Biochemist: An exposed tyrosine, with tryptophans and acidic residues nearby, marks this site on an SH3 domain-containing protein from Roseibacillus persicicus.

The target is: MKKLTANADYEELDRNPLNLQLGQKVTVGEEDTTWPEWIWCQTDNGLSGYVPKNYLDLENSPQATVTNEFDGTILKVSKGEVIESEFELGGWHWCHDDEGKKGWLPNYLFRHALAE

The starting minibinder is: MSFVEKVKADPEAVRLFKEQMERKGIKGSPEEILELIDAKEFAKKRFLKFLENKGKWPDRHKRKQLSQTLNYILVELPELKER

Here is the predicted structure of the unmutated complex.
Amino acid sequence: MKKLTANADYEELDRNPLNLQLGQKVTVGEEDTTWPEWIWCQTDNGLSGYVPKNYLDLENSPQATVTNEFDGTILKVSKGEVIESEFELGGWHWCHDDEGKKGWLPNYLFRHALAE
Amino acid sequence: MSFVEKVKADPEAVRLFKEQMERKGIKGSPEEILELIDAKEFAKKRFLKFLENKGKWPDRHKRKQLSQTLNYILVELPELKER
Repeated sequence: MKKLTANADYEELDRNPLNLQLGQKVTVGEEDTTWPEWIWCQTDNGLSGYVPKNYLDLENSPQATVTNEFDGTILKVSKGEVIESEFELGGWHWCHDDEGKKGWLPNYLFRHALAE
Repeated sequence: MSFVEKVKADPEAVRLFKEQMERKGIKGSPEEILELIDAKEFAKKRFLKFLENKGKWPDRHKRKQLSQTLNYILVELPELKER
């Protein structure tokens, strides 16, 4: 766990995060152009979003099987807020705030805070 | 061809950009906002990356990518929401 300070406000206004269960079948598309470790996924019920490639068995692409439970929630933060990062994956941190809310935040939000 | 002209020549890009402007509270005409983006090299480069790649993606994917592009731009140019 490391503490990071947000250098700006950040909010994802899409309130439909993709959540995946172990063993779930998905269809994959293209990698994210900025963060190629993340790949576009679509579920049978029409939900979609980026998922770490490490959480998928991609042997039979574009069909894939989920190999790790995934929560696609994006955290909301205000400039100057200190949050705890549990781990970083492919340019994004899985974080929690002081209220216990959890979610992803991008590296570019924190790049100057690491000088502390 | 200028950045603003490239975007305006792509009706799909204009439509998606207008949609995202409304969702994110970015005020002004699409052309005015594109000119502000053009003035900042980091923002222009990120938006051009979206333009260059959008043809490969279904519509839901294009919307998500543009949303992420604008989230990044707003971190660096918060004044786009202060009009």

How do they meet?

Structural biologist: The binder's helix 5 lies across that tyrosine, the target's Y50, while helix 4 reaches the loop around target T33. All structures and binding effects here come from computation, not measurement. Each candidate is compared with the parent, the best design so far.

Biochemist: What does the binder mutation S67D do?

Structural biologist: It is predicted to leave stability about unchanged. In helix 5, serine only grazes target E12. Aspartate hydrogen-bonds to the target's L13 backbone but puts negative charge beside E12, and binder R23 loses its own bond to L13. These effects may cancel, and the parent stays.

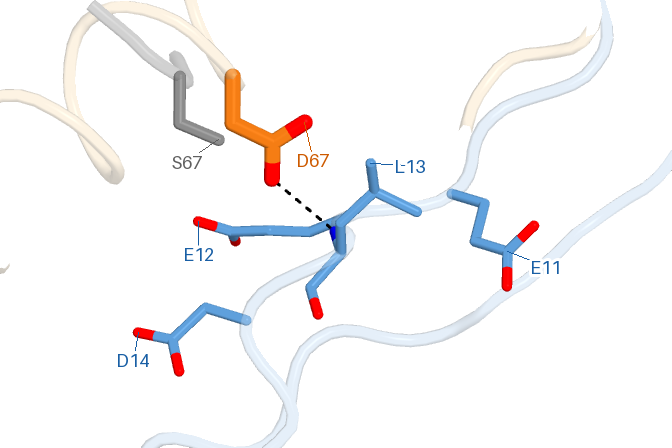
S67D beside target E12 and L13, with the old side chain gray, the new one orange and target residues blue. Dashes in these pictures mark polar contacts in a single prediction; the discussion ignores those that don't recur across predictions.

Biochemist: And R60S, Q68Y and N71K together?

Structural biologist: They are predicted to destabilize the complex greatly. In the parent's helix 5, R60 hardly reaches the target, Q68 rests on target Y50, and N71 meets target Y10 and hydrogen-bonds to E12. The candidate has no reliable placement, so I can't apportion blame.

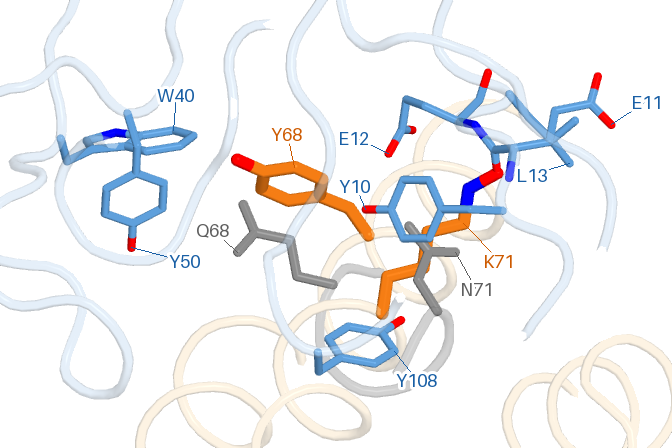
Q68Y and N71K with target Y10, E12 and Y50.

Biochemist: What about R46A with K49L?

Structural biologist: The prediction is strong destabilization, with an uncertain binding mode. Both sit in helix 4, where R46 brushes target T34 and W35, and K49 hydrogen-bonds to the target's T33 backbone. Leucine's side chain cannot donate that bond, which may contribute.

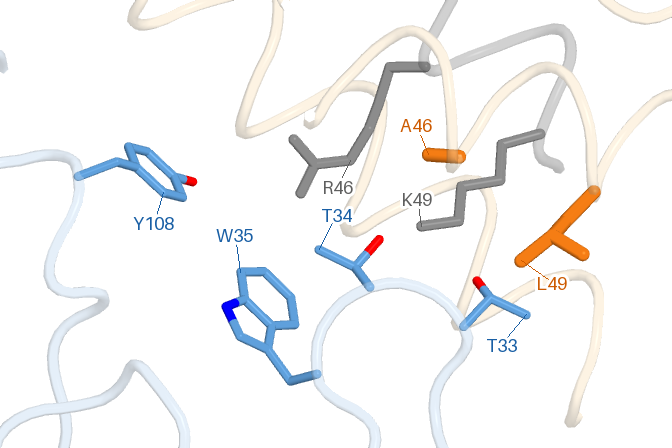
R46A and K49L near target T33, T34 and W35.

Biochemist: How do K64N, N71L and Y72L fare?

Structural biologist: This helix 5 trio is predicted to destabilize the complex. It removes K64's salt bridges to target E12 and D14, the amide that bonds N71 to E12, and Y72's ring against target Y108. No dependable structure shows which loss matters.

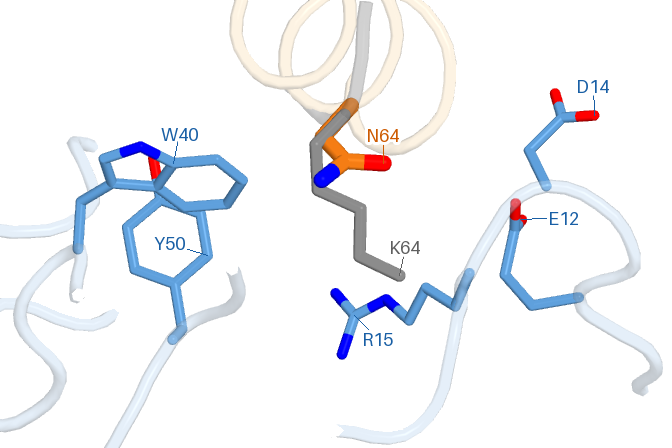
K64N among target E12, D14, W40 and Y50.

Biochemist: And R60K with E76M?

Structural biologist: Together they are predicted to stabilize the complex, giving a new parent. Where arginine skims target W40 and S48, lysine hydrogen-bonds to the target's G46 backbone. Position 76, further along helix 5, has no consistent contact either way, though dropping a negative charge may suit this acidic target.

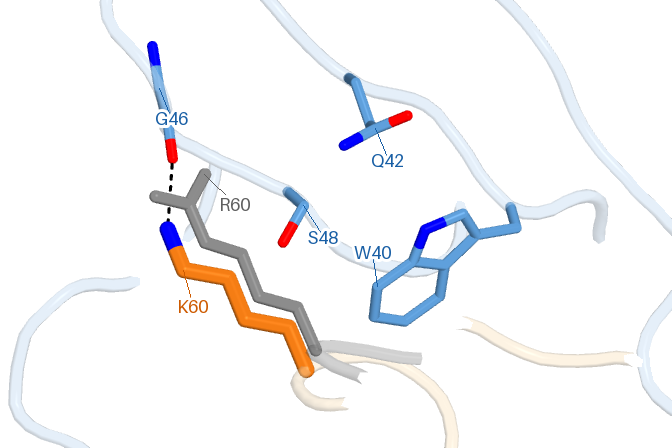
R60K near target W40, G46 and S48.

Biochemist: What happens with V14L, K64N and Q68K?

Structural biologist: They are predicted to stabilize the complex, and all carry forward. Q68 now scarcely reaches the target, whereas K68 pairs with target D32 and lies against W35 and W92. That suits lysine, a hydrocarbon chain with a charged tip. N64 gives up the E12 salt bridge but stays against target W40 and Y50, while binder S67 and N71 gain hydrogen bonds to E12. Position 14, in helix 2, stays off the interface. The credit belongs to the set.

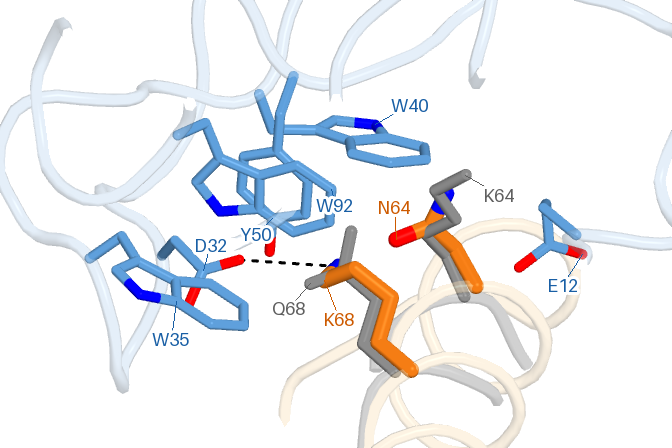
K64N and Q68K with target E12, D32, W35 and W92.

Biochemist: What of K49Y with K68H?

Structural biologist: Severe destabilization is predicted, and the binder's position becomes unclear. The parent's K49 hydrogen-bonds to target T33 and T34, while K68 pairs with D32. Histidine is shorter and mostly neutral, so it probably can't sustain that pairing, though either mutation could be responsible.

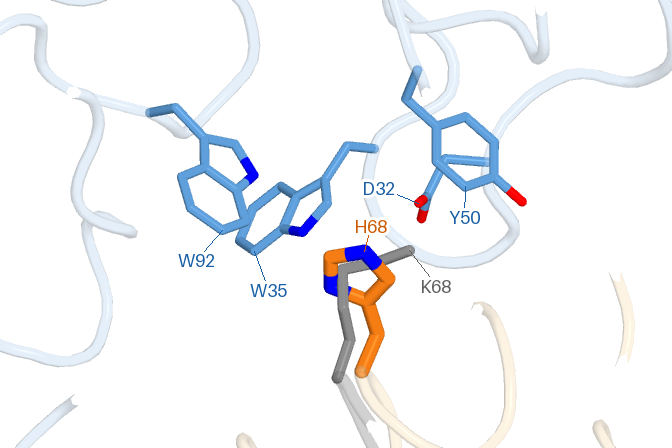
K68H beside target D32, W35 and W92.

Biochemist: And R46F alone?

Structural biologist: It is predicted to destabilize the complex sharply. Arginine only brushes target T34, while phenylalanine settles against T34 and W35. Elsewhere, though, binder K56 loses its salt bridge to target E30, and N71 its bond to E12. Perhaps the ring shifts the binder, or the positive charge is missed.

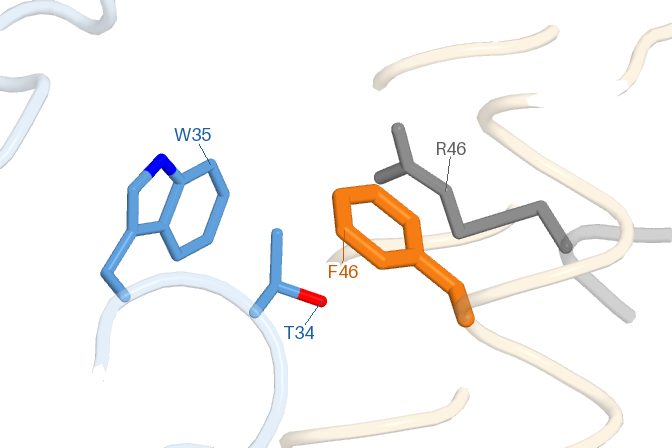
R46F beside target T34 and W35.

Biochemist: How about K49Y with H61G?

Structural biologist: That pair is also predicted to destabilize the complex heavily, leaving no trustworthy arrangement. Besides replacing the lysine at target T33, it removes a histidine that touches target W40 and hydrogen-bonds to Y50. Glycine could also loosen helix 5.

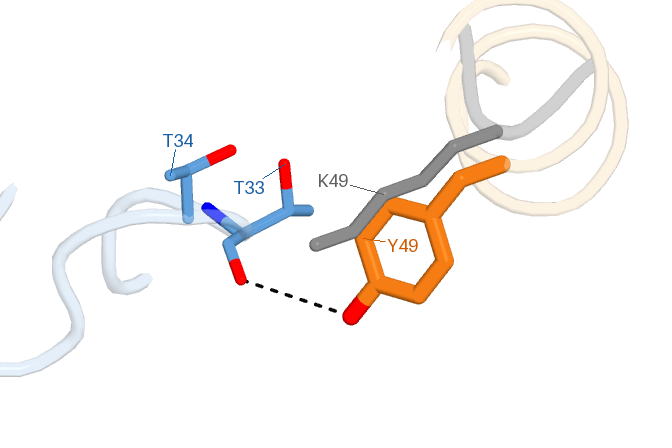
K49Y near target T33 and T34.

Biochemist: And I26F with H61R?

Structural biologist: These are predicted to stabilize the complex and join the parent. Arginine keeps histidine's contacts with target W40 and Y50, adding a salt bridge to E30 and a hydrogen bond to the E31 backbone. Its reach and charge plausibly help, but the loop mutation I26F may contribute despite lacking any lasting target contact.

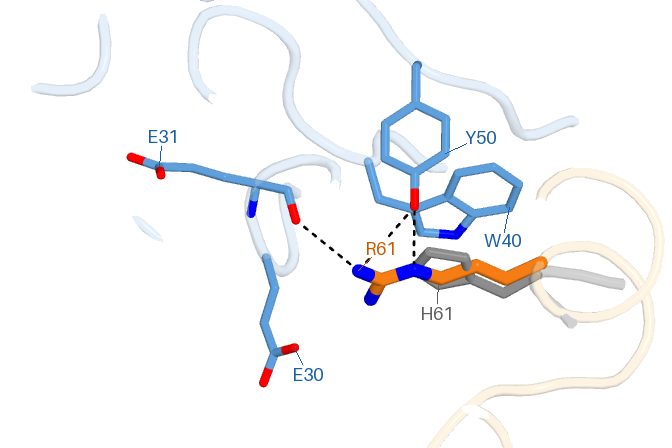
H61R with target E30, E31, W40 and Y50.

Biochemist: What do F42Q and S67T do?

Structural biologist: They are predicted to destabilize the complex markedly. In the parent, F42 in helix 4 touches target A115, and S67 hydrogen-bonds to target E12. Glutamine sacrifices a hydrophobic ring and branched threonine suits helices poorly, but without a credible model the cause stays open.

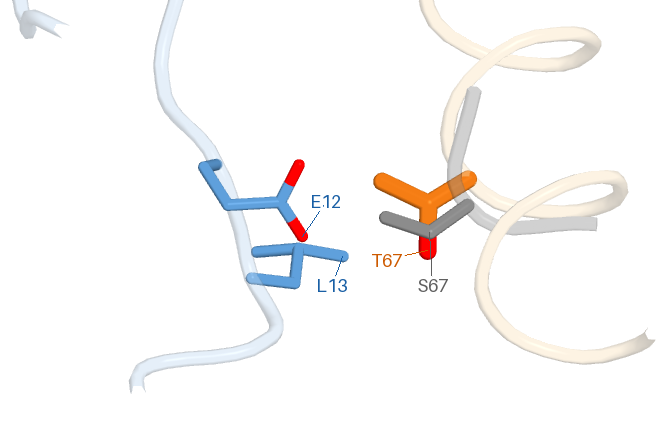
S67T beside target E12 and L13.

Biochemist: And P58S?

Structural biologist: It is predicted to stabilize the complex, so it is kept. Proline, in the loop before helix 5, makes no regular target contact, and serine merely grazes target W40. The contacts don't explain the gain; a freer backbone might.

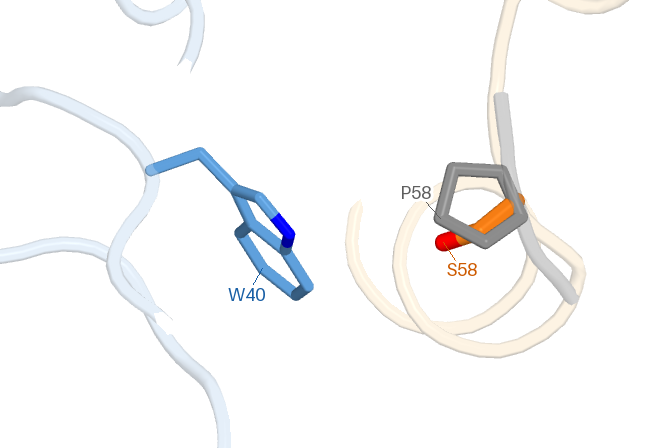
P58S near target W40.

Biochemist: What about R23E with Q65V?

Structural biologist: Predicted stability hardly moves, and the parent stands. In helix 2, glutamate still touches target L13 but loses arginine's backbone bond. In helix 5, valine forfeits glutamine's hydrogen bonds to target D32 and Y50. A new salt bridge from binder K60 to target D14 may compensate.

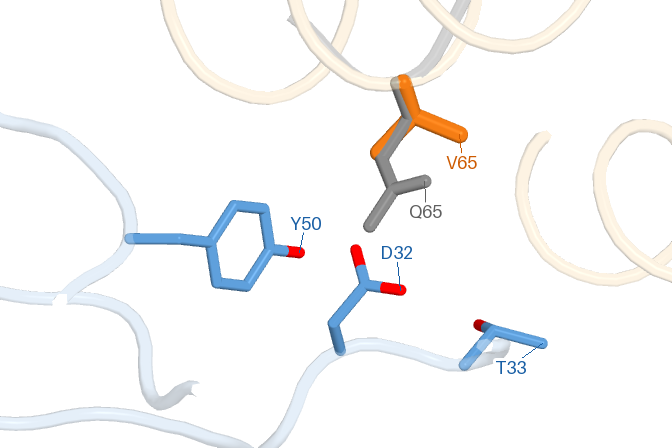
Q65V near target D32, T33 and Y50.

Biochemist: And R61H with S67Y?

Structural biologist: A large destabilization is predicted. Histidine keeps the bond to target Y50 but loses the E30 salt bridge. Tyrosine trades serine's bond to target E12 for one to the L13 backbone, while binder R23 and N71 lose their bonds to those residues. The ring may crowd that loop.

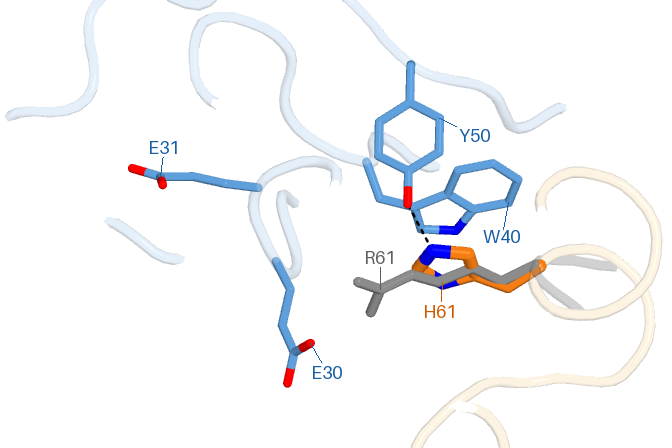
R61H with target E30, W40 and Y50.

Biochemist: How do K68Q and V75F fare?

Structural biologist: They are predicted to destabilize the complex substantially. Glutamine stays against target W35 but loses D32 and W92. In helix 5, V75 nestles among target A8, Y10, Y108 and L109; phenylalanine leaves Y10 and reaches A113. Lost charge, extra bulk or both could be the cause.

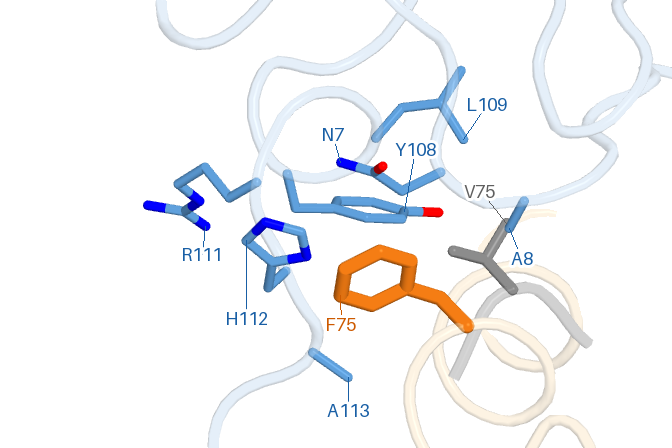
V75F among target A8, Y108, L109 and A113.

Biochemist: And S67H alone?

Structural biologist: Stability is predicted to stay about level, so serine remains. Histidine preserves the hydrogen bond to target E12. Binder R63 gains a salt bridge to target D14 while N71 loses its bond to E12, apparently an even trade.

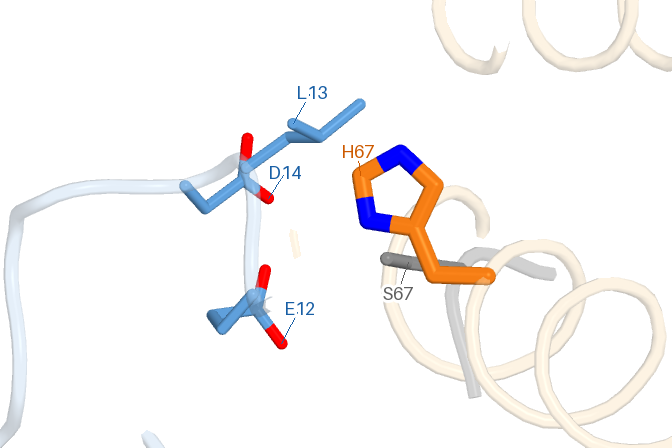
S67H beside target E12, L13 and D14.

Biochemist: What about F42I with R61A?

Structural biologist: The prediction shows no clear change, and neither is adopted. F42 has no persistent target contact in this parent, and isoleucine just skims target L114. Alanine still touches target W40 but loses the E30 salt bridge and Y50 hydrogen bond. So arginine looks dispensable here, at least alongside I42.

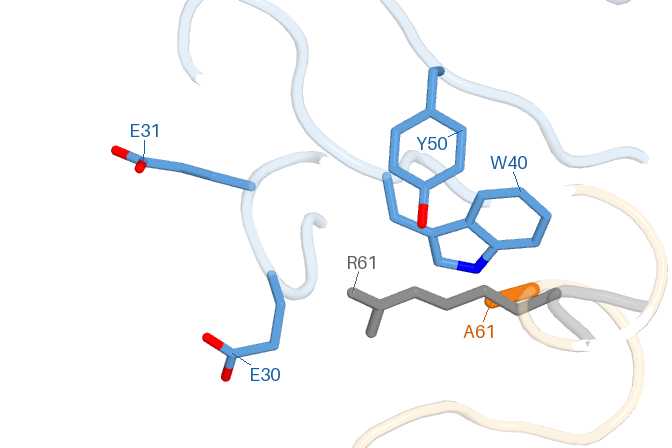
R61A with target E30, W40 and Y50.

Biochemist: And K60R, R61H and N64E?

Structural biologist: They are predicted to leave stability much the same, so the parent holds. R60 exchanges the bond to target G46 for a D14 salt bridge and backbone bonds at N16 and S48, possibly offsetting H61's loss of E30. E64, like asparagine, lies against target W40 and Y50. Since R61H is tolerated here, S67Y becomes the likelier culprit in their earlier pairing.

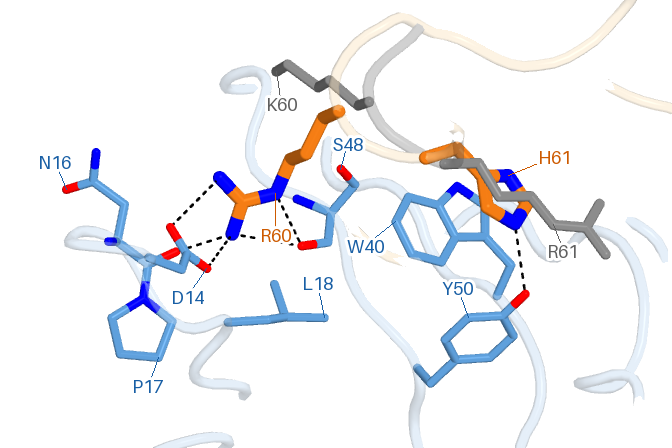
K60R and R61H with target D14, N16, S48 and Y50.

Biochemist: Which design comes out best?

Structural biologist: The one carrying V14L, I26F, P58S, R60K, H61R, K64N, Q68K and E76M, predicted to form a far more stable complex than the start, with a confidently modelled interface.

Its sequence is: MSFVEKVKADPEALRLFKEQMERKGFKGSPEEILELIDAKEFAKKRFLKFLENKGKWSDKRKRNQLSKTLNYILVMLPELKER

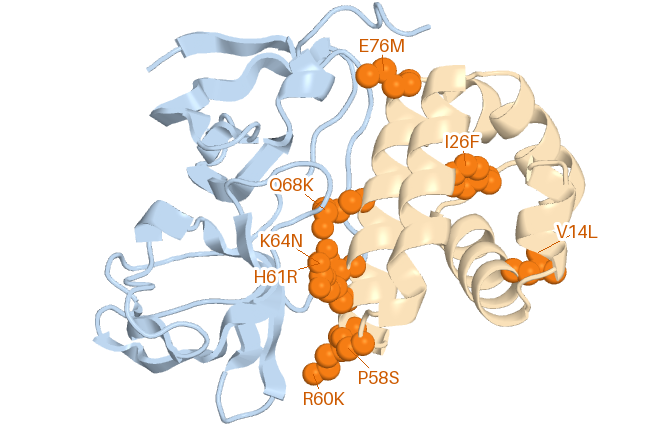
The final complex, with the target pale blue, the binder pale orange and side chains that differ from the start as orange spheres.

Biochemist: So what does this target want from a binder?

Structural biologist: The predictions favor a helix laid across target W40 and Y50, offering positive and polar groups to the surrounding acids. On the binder, that means lysine at 68 between target D32 and the tryptophans, a hydrogen-bond donor at 60, and N71 reaching target E12. Compact V75 and aromatic Y72 supply hydrophobic contact around target Y108. Helix 4 favors keeping R46 and K49 by the target's T33 loop, and the binder's own loop prefers serine to proline at 58. Arginine at 61 fits target E30, though 61, 64 and 65 accept alternatives in some combinations.

The predictions argue against phenylalanine at 46 and, less certainly because those mutations come in groups, against tyrosine at 67, a bulky ring at 75, or replacing K49, K68 or N71.